The binder covers a surface where an exposed loop runs into a helix, with a second helix rich in aromatic residues alongside. The target is a fucosyltransferase C-terminal domain-containing protein from a viral metagenome, possibly just one domain of it. All structures and binding outcomes here are computed, not measured.

Target sequence: MNITTNNSINNTTNKTYKIRIFSSFCPSENCKEIYERLCEVSNMKNYGEDKNIYITNEDDYSHVIILNTAMPEIKKYIPKENVIGFAFEPPQFLKITPRFIEYAKKNISKYFIGEKHDLGEPFVERYSHMWHNPPLKTKPQKNKIMSLMVSEKVSEEGHLYRHCLVNKIIESKLPIDVYGRGCKFYLWMKDERVKGEFKELEPYENYLYHISIENCRLNHYFSEKIMNPLLCNTTPIYMGCNNIEEYFPNTTINLSGELEEDFKMLKDICNNPEVYIKTIDVNEIKNRIFLLRNLDELYD

Starting minibinder: MTEEELREEVSKGLEVPKSKIKVYKKGDDYVVEVYKDGESLSVSVDSELMEEGGSNSPDPSRLKLMLKEIILLLKPFLS

Initially, the binder's third strand pairs with the target backbone at Glu152 and Val154. Its third helix lies across the target's Leu160 and His163 and reaches Phe185, Tyr186 and Trp188. Each variant is compared with the parent sequence, meaning the best design so far. Residues numbered up to 79 are the binder's, and all higher numbers below are the target's.

## Variant 1: I70L

Ile70, in the binder's third helix, rests against the target's Val154. Replacing it with leucine is predicted to impair binding. Leu70 finds no lasting partner, and the binder's Val45 also loses Val154. The two isomers branch differently, which may disturb local packing. The parent stays.

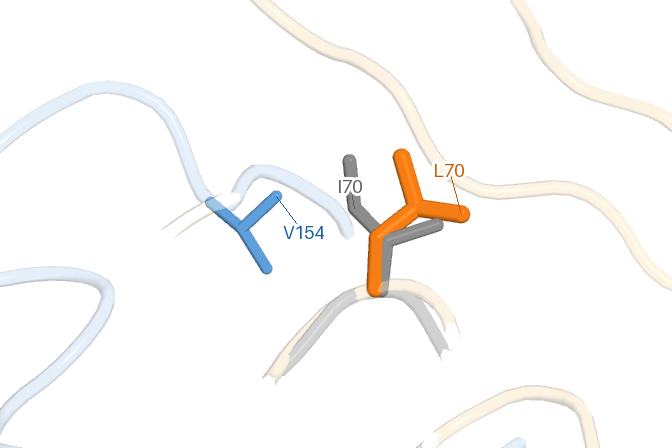
I70L near Val154, with the old side chain gray, the new one orange and target residues blue. Each close-up shows one of several predicted models, with close polar atoms joined by dashes; the text goes by what most predictions agree on, which may be fewer bonds.

## Variant 2: E69F

The binder's Glu69 lies against the target's Leu160 and His163. With phenylalanine here, the design is more likely to bind, by the model, and becomes the parent sequence.

Phe69 touches Val154, His159 and Leu160, and the binder shifts. Its Leu65, Lys68 and Leu72 gain contacts, while the Asp29 salt bridge to Lys153 and the strand's contacts with Lys184 disappear. Removing a charge from this largely nonpolar patch probably helps.

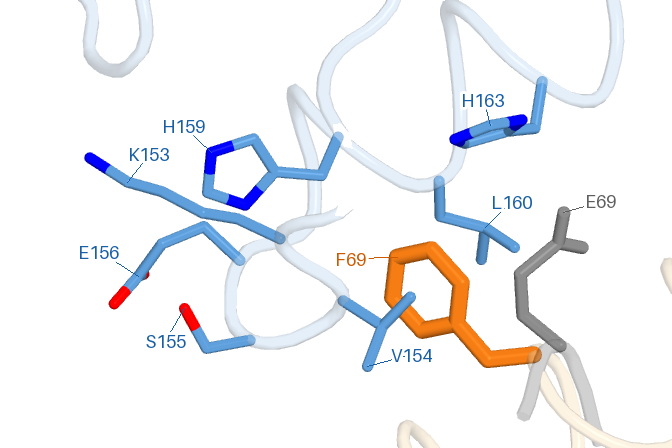
E69F with target residues Val154, His159, Leu160 and His163.

## Variant 3: L41I/L72F/P76A/F77A

The binder's Leu41, on the third strand, touches the target's Phe185 and Trp188. In the helix, Leu72 meets His163 and Cys164, while Pro76 and Phe77 sit against Trp188. The combination is predicted to destabilize the complex severely and is dropped. No reliable binding arrangement emerges. Stripping hydrophobic cover from Trp188 is a plausible cause, but no replacement is tested alone.

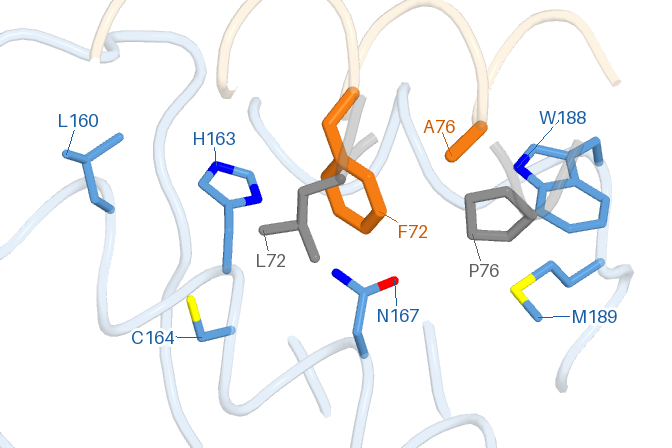
L72F and P76A with target residues His163, Cys164 and Trp188.

## Variant 4: L41M/L65S/F69Q/P76M

In the parent, Leu41 and Pro76 serve the target's aromatic patch, Leu65 contacts Glu156, Glu157 and Leu160, and Phe69 covers Val154, His159 and Leu160. This variant is far less likely to bind, by the model, and is discarded. Its placement is too uncertain to read contacts from, so blame cannot be divided among the replacements.

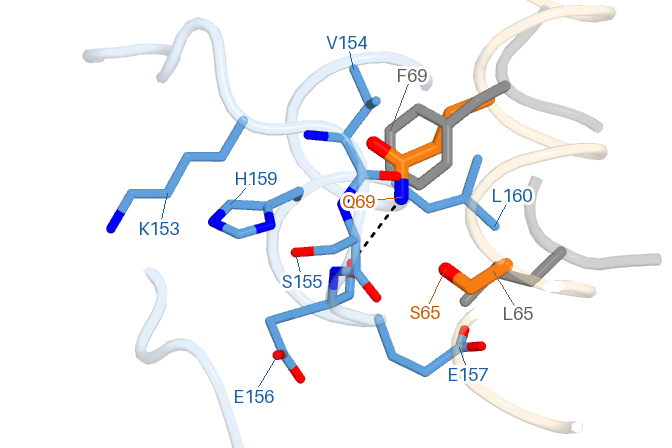
F69Q and L65S with target residues Val154, Glu156, Glu157 and Leu160.

## Variant 5: F69K

Lysine replaces the ring lying against the target's Val154, His159 and Leu160. It is predicted to impair binding sharply, so Phe69 stays. Lys69 hydrogen bonds to the Val154 backbone and still touches Leu160, but the binder's Arg62, Leu65 and Lys68 each lose an interaction. The new bond probably cannot repay the cost of partly burying a charge.

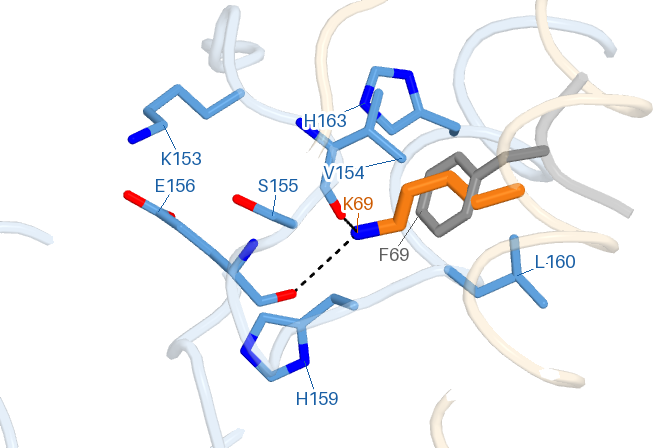
F69K with target residues Val154, His159 and Leu160.

## Variant 6: F77I

Phe77, near the binder's C-terminus, leans on the target's Trp188. Isoleucine here is predicted to destabilize the complex greatly and is not kept. It still reaches Trp188, and Phe69 gains Phe185, but Leu73 loses His163 and Arg62 loses its hydrogen bond to the Ser155 backbone. A branched side chain may seat the helix less well than a flat ring against tryptophan.

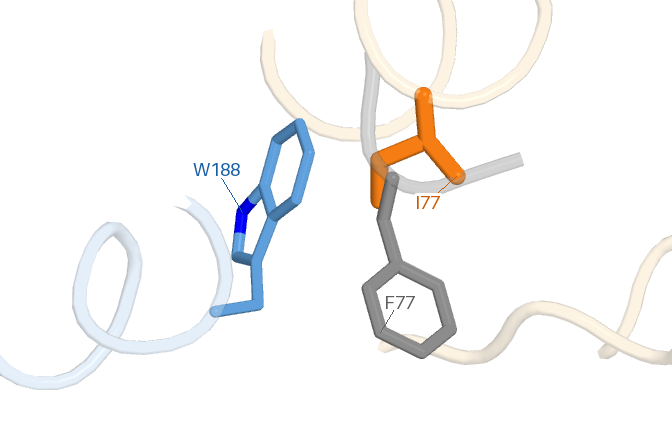
F77I beside the target's Trp188.

## Variant 7: V45M/R62W/K68Y/F69Y

The binder's Val45 only grazes the target's Val154, Arg62 hydrogen bonds to the Ser155 backbone, Lys68 touches Leu160, and Phe69 sits beside the loop. By the model, the variant is less likely to bind, leaving the parent in place.

Met45 meets Val154, Trp62 covers Glu156, Glu157 and Leu160, and Tyr69 meets Leu160 and Cys164, while Tyr68 has no consistent partner. The binder moves, regaining Lys153 and Lys184 but losing helix contacts at Leu65 and Leu72. The combined bulk may displace the helix.

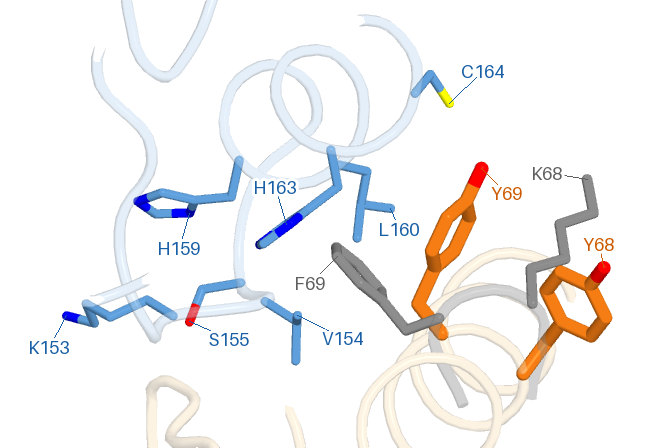
F69Y and K68Y with target residues Val154, Leu160 and Cys164.

## Variant 8: F69G

This replacement removes the side chain that contacts the target's Val154, His159 and Leu160. It is predicted to improve binding, and Gly69 is carried forward.

Glycine merely brushes Val154 and Leu160, and the binder's Leu73 loses Tyr186, so the contacts do not explain the gain. One inference fits the series: charge is unwelcome here and a ring is more tolerable, but having no side chain lets the helix settle best.

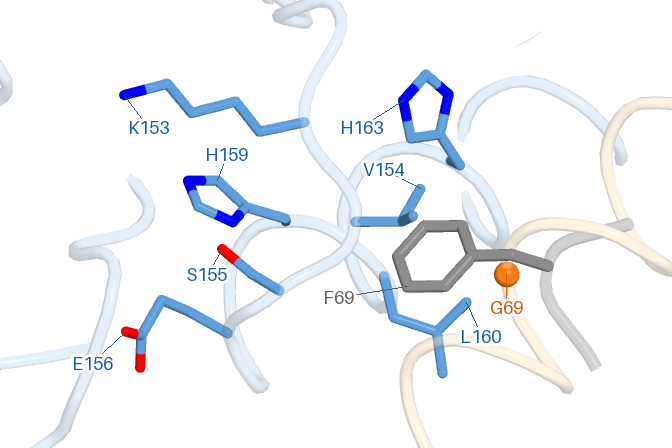
F69G with target residues Val154, His159 and Leu160.

## Variant 9: I70L

In the current parent, Ile70 has no persistent contact with the target. Leucine is predicted to destabilize the complex, and isoleucine is retained. Leu70 makes no lasting contact either, so the interface offers no explanation. An effect on the binder's own packing would fit both tests of this replacement.

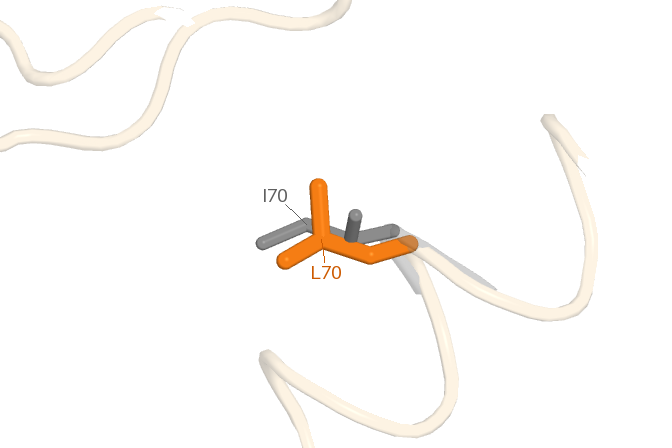
I70L, with no target residue close enough to be drawn.

## Variant 10: E9W/R62A/L65F/M66S

Glu9, in the binder's first helix, has no regular target partner. Arg62 bonds to the target's Ser155 backbone and forms a salt bridge with Glu156. Leu65 spans Ser155 to Glu157 plus Leu160, and Met66 touches Ser155. Together, the replacements are predicted to stabilize the complex, and all enter the parent sequence.

Trp9 makes no steady contact, Ala62 rests on Ser155, and Phe65 keeps leucine's partners. Ser66 forms a backbone-to-backbone hydrogen bond with Val154. The binder's Pro58 now reaches Gln92 and Phe93, although Asp59 comes near the similarly charged Glu156. Smaller residues at 62 and 66 may permit a closer approach, but no replacement can be credited individually.

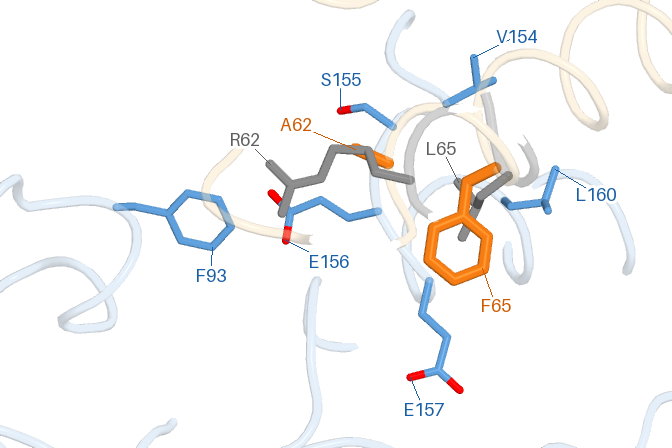
L65F and R62A with target residues Ser155, Glu156, Glu157 and Leu160.

## Variant 11: F77M

Methionine takes the place of the ring against the target's Trp188. The model rates this variant less likely to bind, so Phe77 remains. Met77 keeps the Trp188 contact, but Leu73 loses Tyr186, a contact the parent had recovered. As with isoleucine, being hydrophobic seems insufficient, suggesting that aromatic shape matters.

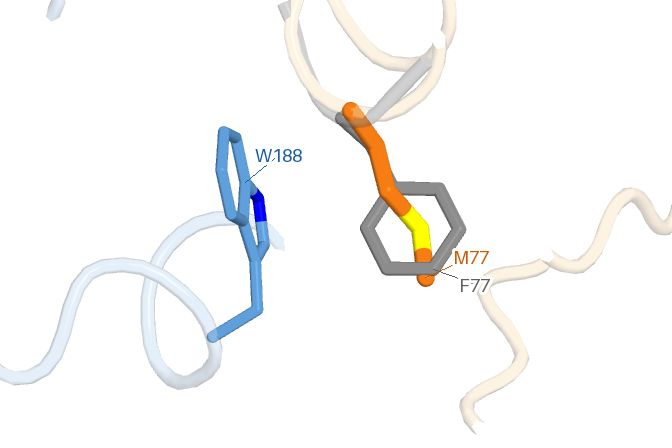
F77M beside the target's Trp188.

## Variant 12: S66W

The backbone of the binder's Ser66 hydrogen bonds to that of the target's Val154. Tryptophan is predicted to impair binding severely and is rejected. It presses against Val154 and Ser155, and Leu72 and Leu73 gain contacts, but the hydrogen bond goes and Pro58 leaves Gln92 and Phe93. The large ring probably props this end of the helix away from the target.

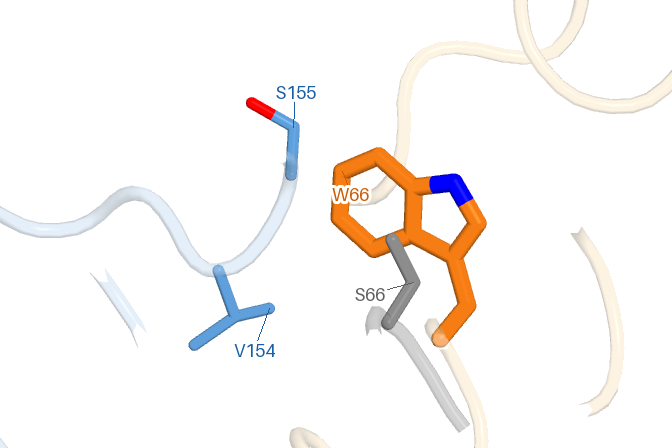
S66W with target residues Val154 and Ser155.

## Variant 13: L41F/V45I/K68L/G69E

The binder's Leu41 contacts the target's Phe185, and Lys68 contacts Leu160. Val45 skims Val154, while Gly69 skims Val154 and Leu160. A large destabilization of the complex is predicted, so the parent stands. The model cannot place this binder with confidence. Restoring a charge at 69 is a reasonable suspect, though the other replacements may contribute.

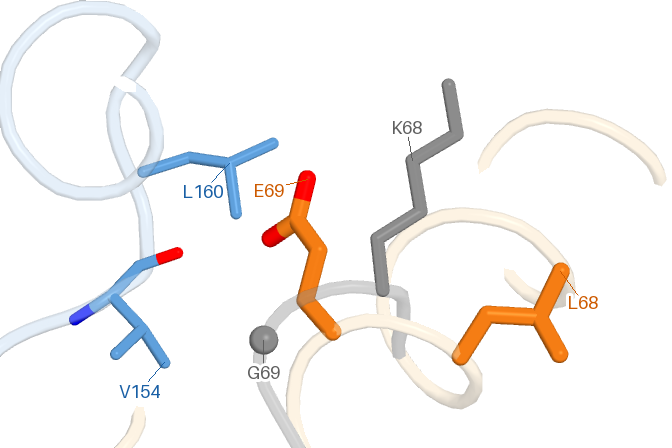
G69E and K68L with target residues Val154 and Leu160.

## Variant 14: P58K/F65Y/G69D/F77R

Pro58, in a binder loop, touches the target's Gln92 and Phe93. Phe65 and Gly69 face the region around Leu160, and Phe77 meets Trp188. This set makes the design much less likely to bind, by the model, and is abandoned. No dependable complex is found. Putting charges on several largely nonpolar contact points could account for that, although their effects cannot be separated.

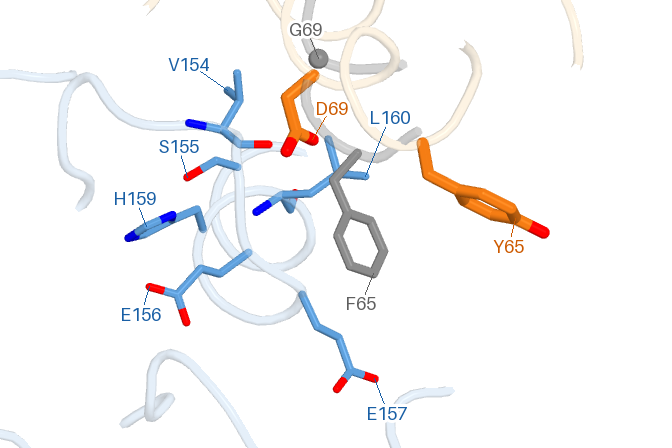
F65Y and G69D, laid onto the parent's pose, with target residues Val154, Glu156 and Leu160.

## Variant 15: F65N

The binder's Phe65 spreads over the target's Ser155, Glu156, Glu157 and Leu160. Asparagine is predicted to leave binding about the same, and the parent keeps phenylalanine. Asn65 touches Ser155 and Leu160 and hydrogen bonds to the Ser155 backbone. Ser66 loses its bond to Val154, while Asp59 no longer crowds Glu156. These gains and losses may roughly cancel.

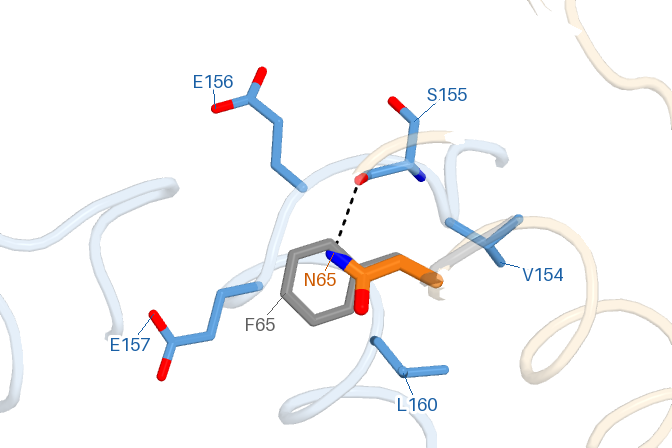
F65N with target residues Ser155, Glu156, Glu157 and Leu160.

## Variant 16: G69F

Gly69, in only faint contact with the target's Val154 and Leu160, reverts to phenylalanine. This is predicted to impair binding greatly, so glycine stays. The ring contacts Val154, Leu160 and His163, but Pro58 loses Gln92 and Phe93. Phenylalanine outperforms glutamate and lysine in earlier backgrounds, yet here it probably acts as a wedge.

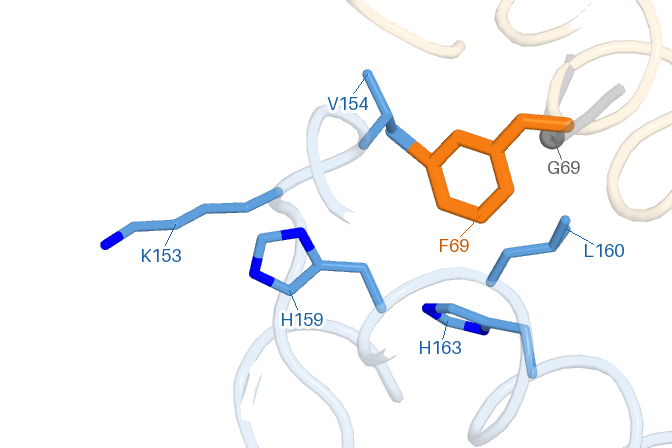
G69F with target residues Val154, Leu160 and His163.

## The resulting design

The overall best is variant 10, which carries E9W/R62A/L65F/M66S/E69G relative to the start. It has a confidently modelled interface and is far more likely to bind than the starting design, by the model.

Final sequence: MTEEELREWVSKGLEVPKSKIKVYKKGDDYVVEVYKDGESLSVSVDSELMEEGGSNSPDPSALKFSLKGIILLLKPFLS

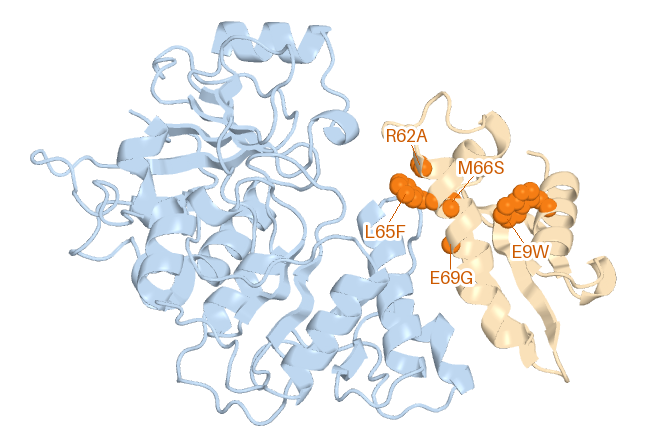
The final complex, with the target pale blue, the binder pale orange and side chains that differ from the start as orange spheres.

The predictions favor a helix that lies close to the target's Val154–Leu160 stretch. Glycine is the preferred residue tested at binder position 69, and the best design pairs it with small residues at 62 and 66, with Pro58 reaching Gln92 and Phe93. Position 65 accepts either an aromatic ring or a hydrogen-bonding amide, and Lys68 lies against Leu160.

Farther along, the favored design is hydrophobic. Its Leu72 and Leu73 cover the target's His163, Cys164, Phe185 and Tyr186, Leu41 and Val43 meet Phe185, and Pro76 and Phe77 meet Trp188. Of these, only Phe77 is tested alone, and its ring is preferred. The predictions argue against charge or bulk at 69, tryptophan at 66, aliphatic substitutes at 77, and leucine in place of Ile70.